# Substitutions in a minibinder against YdeP

The target is the HTH-type transcriptional regulator YdeP from Bacteroidota.

Target sequence: MRKETSTNSLNENTLSDVCATAYALTILGGRWKPTILHILLNGKQRFSELRKLMPLVSERMLSQQLKELEKDGLIKREVYAEVPPRVEYSLTEDGLELQPMLQCISRWGAWHKRKYTGKEMAEGACVVQ

Starting binder sequence: QSIEDQIFNALDYLVVLLIDVDDLNDDEEEVMEVIEQARKLIENDGGKDKKELKIIIKKLKKLVKKKGLKKEQKKMIRLIIKLLSQ

Structure prediction before any mutation:
Amino acid sequence: MRKETSTNSLNENTLSDVCATAYALTILGGRWKPTILHILLNGKQRFSELRKLMPLVSERMLSQQLKELEKDGLIKREVYAEVPPRVEYSLTEDGLELQPMLQCISRWGAWHKRKYTGKEMAEGACVVQ
Amino acid sequence: QSIEDQIFNALDYLVVLLIDVDDLNDDEEEVMEVIEQARKLIENDGGKDKKELKIIIKKLKKLVKKKGLKKEQKKMIRLIIKLLSQ
Repeated sequence: MRKETSTNSLNENTLSDVCATAYALTILGGRWKPTILHILLNGKQRFSELRKLMPLVSERMLSQQLKELEKDGLIKREVYAEVPPRVEYSLTEDGLELQPMLQCISRWGAWHKRKYTGKEMAEGACVVQ
Repeated sequence: QSIEDQIFNALDYLVVLLIDVDDLNDDEEEVMEVIEQARKLIENDGGKDKKELKIIIKKLKKLVKKKGLKKEQKKMIRLIIKLLSQ
């Protein structure tokens, strides 16, 4: 059994330990993870399809983000036995619980962009339905 | 199923074979870079630039011989070479 013995560890008061919002952002933080999750609200996607919808993300960054989302239980990977194998990503039940939050963040983002830049959101991957 | 779709599936699956909890070794890093180059070539013009296609195939042929790659990774690289050569 690994021992948690540091006085600093026990007394450390990180914002994520005392603020649920801060904790959530340790899981969902950054602009790539919420964007991936929002795209997947519209249905399952192949890696190649996510790359097309997110052209600024590198191959390595996207693969790392997907690995972390899978580890955190928010997405699942399915590998279909074809030649070559087909790989698809989709939300888990836990990932689907994010829908109201993602829709709210998206609506707020669109409002803020319009108000402070004068620009509408271009048609894109995170279309609010 | 088009050849283009098969190429994308193979590239996607090679990414899966590279994803784990540990850092990529140097050979695997090079594979990831070549995957990105191949994907961009196919996305942009369907692989019609024969010069760049030949460069990517040559890189993949070198990589398939690298000691830092796993058997399954090499098998998928050989399939990608076959698909790109069609």

All structures and binding outcomes described here are computational predictions, not measurements.

## Binder helices 1 and 2

The first design, D20E+K40R, is predicted to bind about as tightly as the starting binder, which remains the reference. Binder D20 has no lasting partner, whereas the longer E20 forms a salt bridge with target R77. On helix 2, K40 only grazes target R51, while R40 hydrogen-bonds to the backbone of target P55 and brings its positive charge close to target R51. Repulsion may offset the new polar contacts.

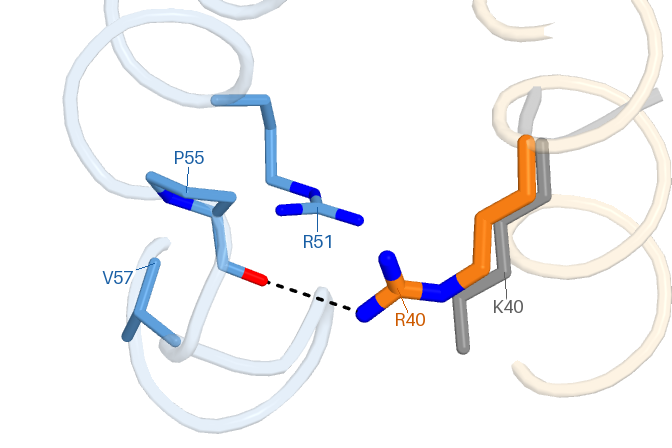
Binder K40R near target R51, P55 and V57, with the old side chain gray, the new one orange and target residues blue. Only one of the repeated predictions is pictured each time, with dashes for its possible hydrogen bonds; the description keeps to bonds found in a majority of the models.

V16M+E36N also leaves predicted affinity essentially unchanged. On binder helix 1, M16 keeps valine's contacts with target R77 and V87 and extends to V79. On helix 2, N36 still lies against target E59, but a hydrogen bond replaces glutamate's salt bridge to target R51. Extra packing and a lost charge pair may cancel, or neither may matter much.

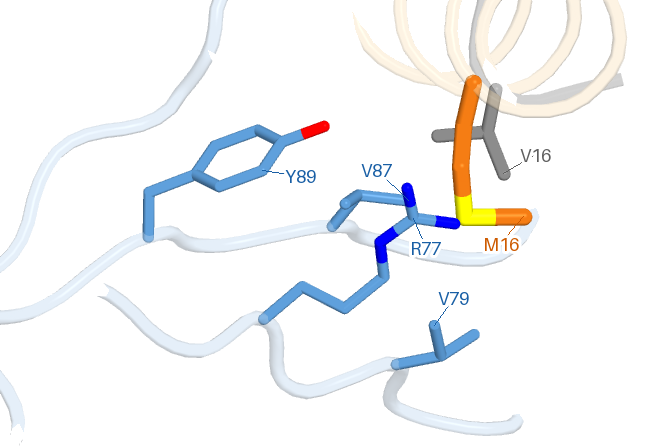
Binder V16M beside target R77, V79, V87 and Y89.

I19M+M32F is predicted to bind more tightly. Binder I19 touches only target S63, while the longer, flexible M19 also reaches target L66 and K67 and hydrogen-bonds to the latter through its backbone. F32 keeps methionine's contacts with target E59 and R60 and adds S63, and binder R39 settles against target E59. Fuller coverage of this target helix probably explains the gain, though the substitutions cannot be credited separately. This design becomes the reference.

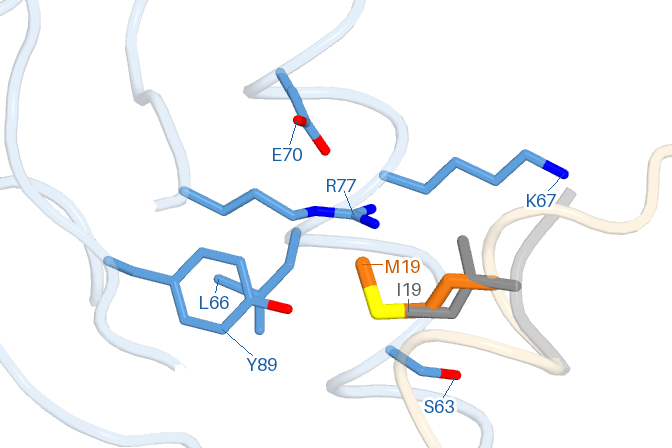
Binder I19M with target S63, L66, K67 and their neighbors.

V15Y+E36H brings a large predicted loss. Binder V15 rests on target F47 alone, while Y15 also spreads to target S63 and E59, hydrogen-bonding to the glutamate. H36 stays in contact with target E59 but gives up the salt bridge to target R51. Although new contacts appear elsewhere, binder M19 comes away from target L66 and K67, suggesting that the bulky tyrosine shifts helix 1. The missing salt bridge may add to the cost.

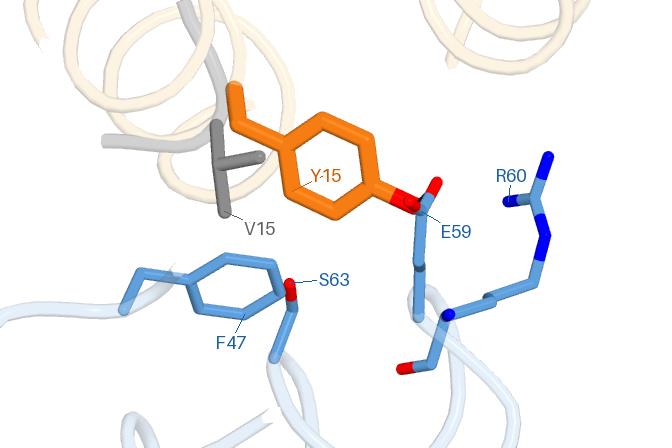
Binder V15Y among target F47, E59, R60 and S63.

## The target's P84 loop and the F47–S48 patch

N9P+L24V is expected to reduce affinity. Binder N9 hydrogen-bonds to target R46 and lies against target P84 and R86, whereas P9 only skims the surface. Proline has no polar side chain and no backbone NH, so it may both cost that bond and distort helix 1. In the binder loop, V24 touches target R60 just as leucine does, making proline the likelier cause.

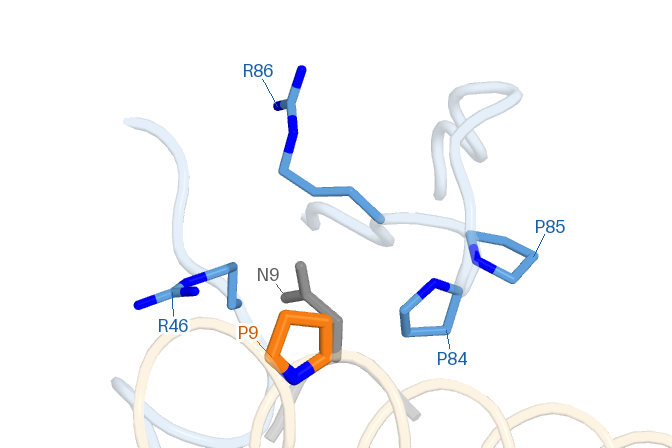
Binder N9P facing target R46, P84, P85 and R86.

With Q6W+Y13W, predicted binding stays level with the reference. Binder W13 adds target V79 to tyrosine's contacts with target P85 and V87, but W6 makes less contact with target P84 than glutamine does. Binder N9, A10 and V16 also lose some packing, while binder M76 gains some. The larger rings seem to redistribute contact without improving the fit.

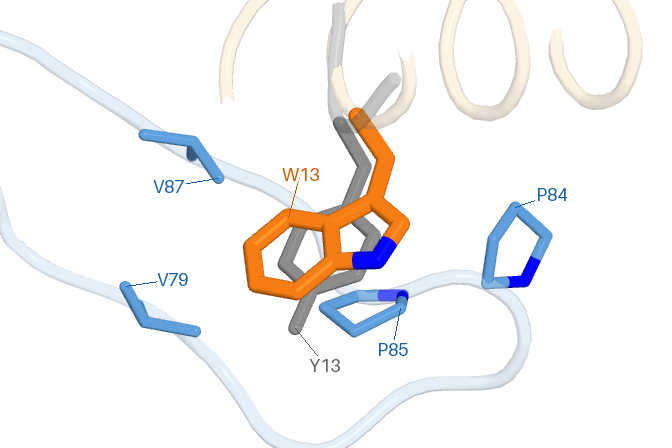
Binder Y13W next to target V79, P84, P85 and V87.

D22Q+R39Y yields no clear change in predicted affinity. Either residue at binder loop position 22 merely brushes target K67. On helix 2, R39 forms a salt bridge with target E59 and a hydrogen bond with target S48, but sits near the like charge of target R51. Y39 drops these polar interactions and lies across target F47, S48, R51 and E59. Broad aromatic contact, along with a new salt bridge from binder D12 to target R46, may compensate.

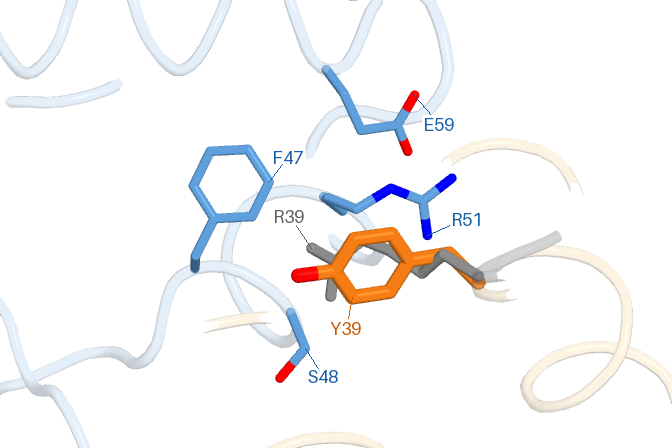
Binder R39Y with target F47, S48, R51 and E59.

D12N+V15F is predicted to bind much more weakly. Binder D12 fits against target F47 and S48, hydrogen-bonding to both the backbone and side chain of the serine, and neutral N12 keeps only the side-chain bond. F15 reaches beyond target F47 to E59 and S63, while binder M19, V21 and L24 lose contacts with target L66, K67 and R60, respectively. As with tyrosine, a ring at position 15 may pry neighboring residues away, here alongside a weakened polar anchor.

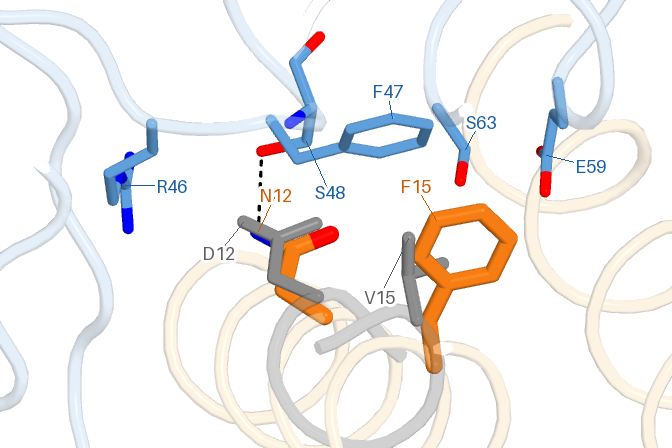
Binder D12N+V15F near target R46, F47, S48, E59 and S63.

F8L+N9R is expected to leave affinity about the same. Binder L8 makes lighter contact with target S48 than phenylalanine does. R9 loses asparagine's hydrogen bond to target R46 and gains a salt bridge to target E82, but it also approaches the positive charges of target R46 and R86. Attraction and repulsion plausibly balance on this mixed surface.

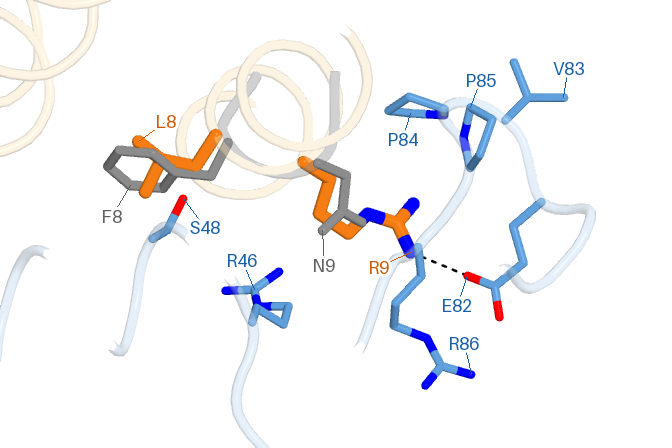
Binder F8L+N9R with target R46, S48 and the stretch from E82 to R86.

## Around target E59 and S48

For E29D+I35K, the predicted loss is large. In the reference, binder E29 forms a salt bridge with target R60, and binder I35 rests against target E59. The new design cannot be placed reliably on the target, so there are no new contacts to explain the result. Aspartate's shorter reach or the charge introduced at a hydrophobic position could be responsible.

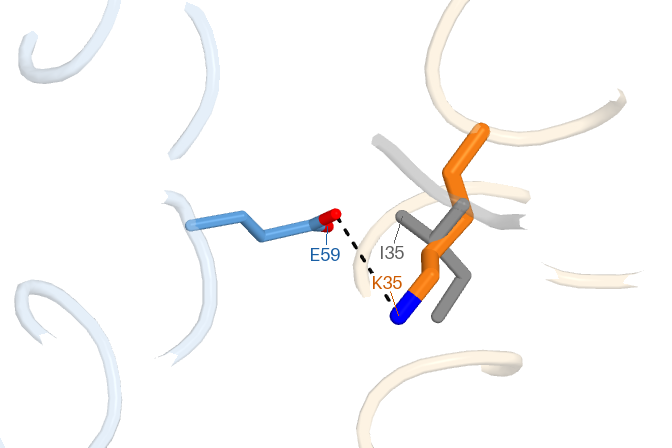
Binder I35K and target E59.

F8T+R39S is predicted to bind about as well as the reference. Binder position 8 shifts its contact from target S48 to R46. The small S39 gives up arginine's packing and salt bridge but still hydrogen-bonds to target E59. Binder D12 and I35 lose packing, while binder D12 pairs with target R46 and binder N9 bonds to the backbone of target P84. These polar contacts may make up the difference.

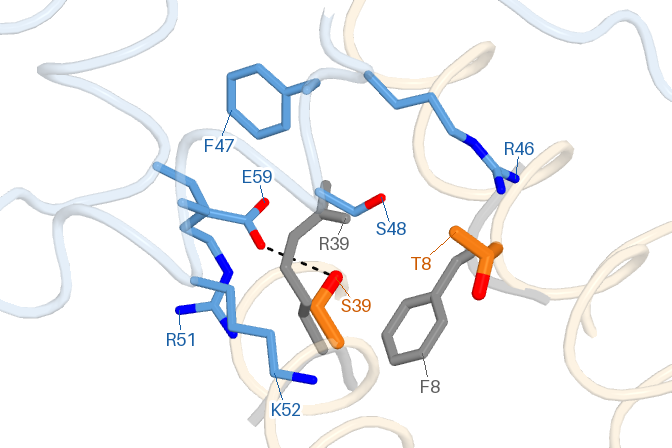
Binder F8T+R39S near target R46, F47, S48, R51 and E59.

D12R+V15M is expected to reduce affinity sharply. No dependable binding arrangement emerges, so the contacts of the new side chains are unknown. Arginine cannot accept hydrogen bonds as binder D12 does from target S48, and it would bring positive charge toward target R46. Methionine also lengthens the compact side chain facing target F47. Either substitution could upset the seating of helix 1.

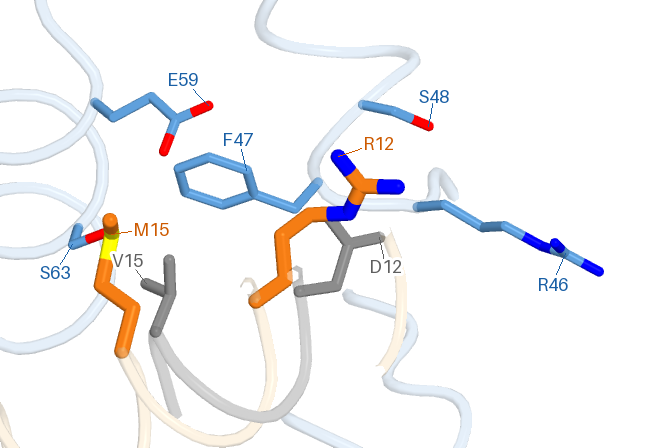
Binder D12R+V15M with target R46, F47, S48, E59 and S63.

N9R+R39I likewise gives a large predicted loss. Binder R9 again pairs with target E82 near target R46 and R86. I39 retains only packing against target E59, with none of arginine's polar bonds, and binder V21, L24 and F32 lose contacts along the same target helix. Because N9R is tolerated alongside F8L, suspicion falls on isoleucine, which offers neither serine's hydrogen bond nor tyrosine's reach.

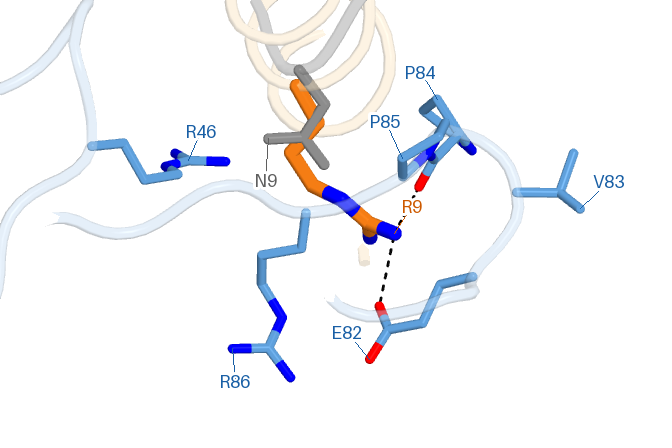
Binder N9R beside target R46, E82, P84 and R86.

E36S+R39G is predicted to bind more weakly. Binder S36 still touches target E59 but loses the bond to its backbone and the salt bridge to target R51. G39 keeps none of arginine's contacts, and binder I35 parts from target E59. New backbone bonds involving binder D5 and N9 apparently fail to compensate for stripping this face of helix 2, which glycine may also destabilize.

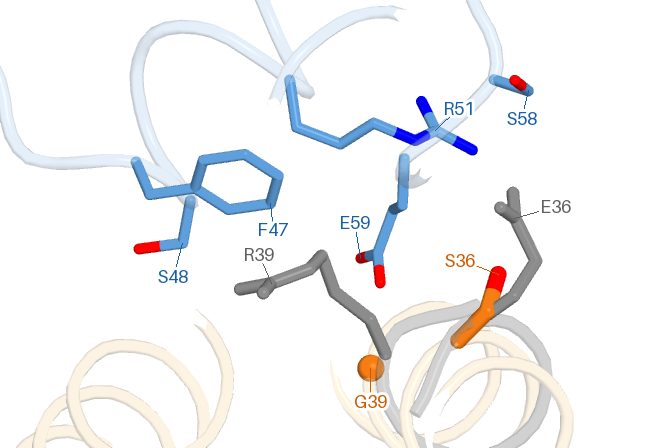
Binder E36S+R39G opposite target F47, S48, R51, S58 and E59.

## Target R51 and K52, and the strands at R77 and V87

F8L+E43F produces a predicted gain. Binder L8 contacts target S48, as F8 does. Where binder E43 touches only target K52, F43 spans target S48, R51 and K52, and binder R39 gains packing against target S48. Arginine and lysine have long hydrocarbon stems that can support an aromatic ring, so a basic patch need not call for an acid. The contacts point to F43 as the main contributor, although it is not tested alone. Both substitutions pass into the new reference.

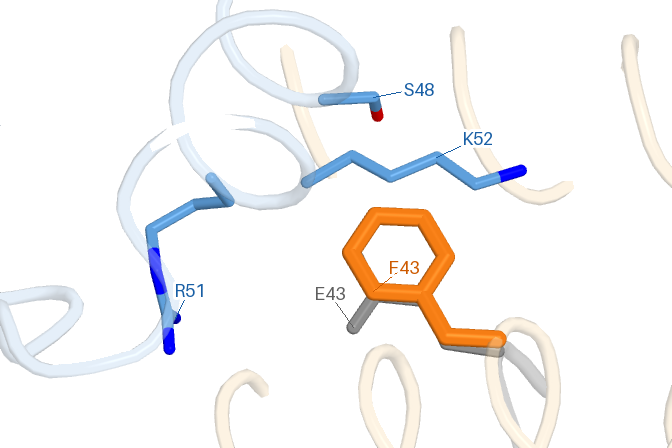
Binder E43F alongside target S48, R51 and K52.

V16L+E36K is expected to reduce affinity. Binder L16 meets the same target residues as valine, R77 and V87. K36 loses glutamate's salt bridge to target R51 and its bond to the backbone of target E59, which it now scarcely reaches. The links from binder D20 to target R77 and from binder V21 to target K67 also disappear. Charge reversal is a plausible cause, but the larger leucine may also nudge the end of helix 1.

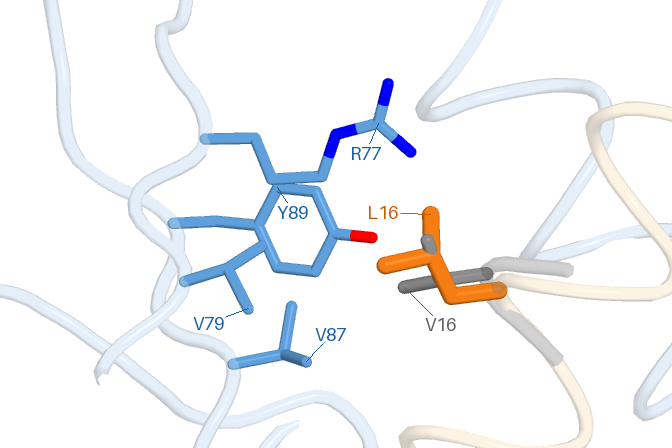
Binder V16L facing target R77, V79, V87 and Y89.

## Binder helices 4 and 2

K75E+L79F makes no appreciable difference to predicted binding. On binder helix 4, position 75 has no lasting target contact with either charge. F79 keeps leucine's contact with target P84 and adds V83, but extra coverage of this loop appears to be worth little.

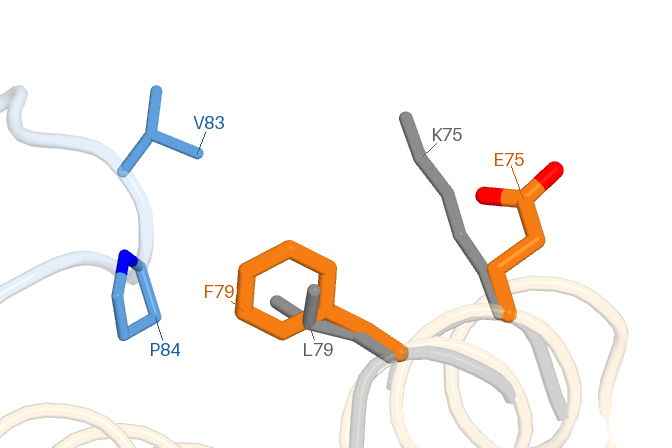
Binder K75E+L79F with target V83 and P84.

L8F+R39I is predicted to bind far more weakly. The restored binder F8 touches target S48 just as leucine does. I39, however, loses arginine's bonds to target S48 and E59 and only grazes target F47, R51 and E59. Binder F43 also slips off target R51, and binder E36 loses its bond to the backbone of target E59. A repeated large loss with a different partner substitution strengthens the case against isoleucine here.

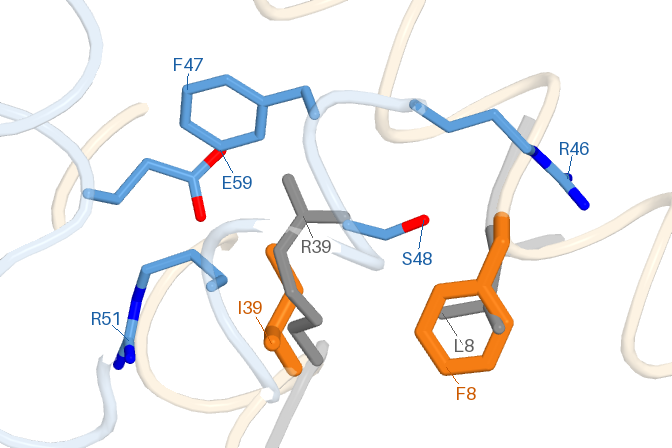
Binder L8F+R39I near target R46, F47, S48, R51 and E59.

Q1H+E29K leaves predicted affinity about where it is. At the binder's N terminus, H1 hydrogen-bonds to target E82, which glutamine hardly reaches. K29 exchanges the salt bridge with target R60 for packing beside its like charge, and binder L24 loses contact with that arginine. The bridge therefore seems dispensable, which makes I35K the likelier cause of the earlier E29D+I35K loss. The reference is unchanged.

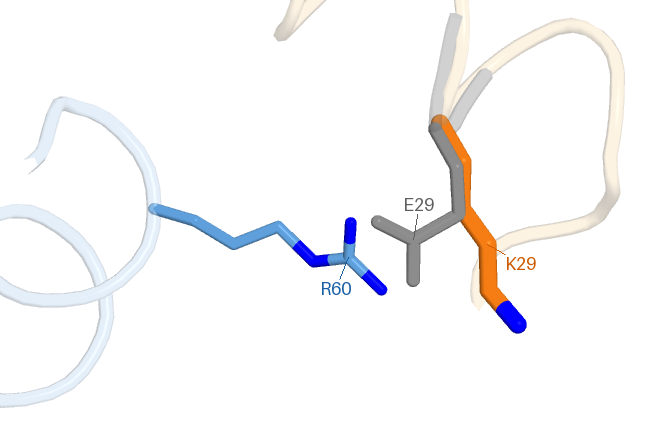
Binder E29K beside target R60.

## The whole interface

The best design carries F8L+I19M+M32F+E43F. It is predicted to bind much more tightly than the starting binder, and its interface is modelled with confidence.

Final binder sequence: QSIEDQILNALDYLVVLLMDVDDLNDDEEEVFEVIEQARKLIFNDGGKDKKELKIIIKKLKKLVKKKGLKKEQKKMIRLIIKLLSQ

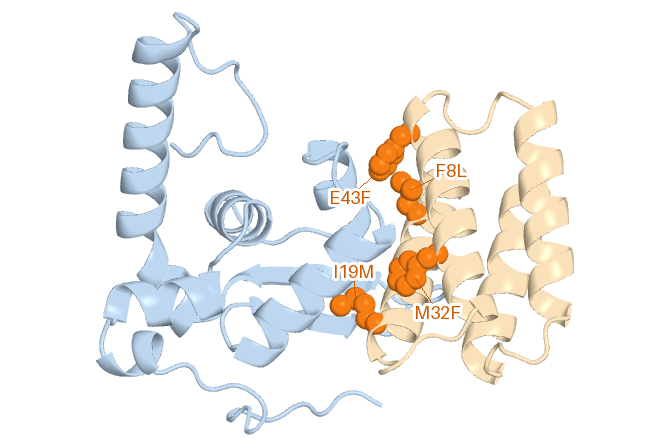
The final complex, with the target pale blue, the binder pale orange and the side chains of F8L+I19M+M32F+E43F as orange spheres.

The predictions favor a binder whose first two helices combine a polar center with generous hydrophobic packing on either side. At the center, binder D12 accepts hydrogen bonds from target S48, compact V15 fits against target F47, and hydrophobic I35 rests on target E59. Binder E36 and R39 pair with target R51 and E59, respectively. On one side, flexible binder M19 and aromatic F32 cover the target helix from E59 to K67, and on the other, aromatic F43 lies over target R51 and K52. Binder Y13 and V16 meet the target strands, where larger side chains bring no predicted benefit.

Judging from paired substitutions, binder position 39 tolerates tyrosine or serine, position 36 tolerates asparagine, and position 8 accepts varied side chains. The predictions argue against replacing binder D12, enlarging V15, or placing proline at 9, lysine at 35, histidine, serine or lysine at 36, and isoleucine or glycine at 39. Extra salt bridges at the margins show no predicted advantage. What the predictions favor is added packing that leaves the central contacts with target F47, S48 and E59 in place.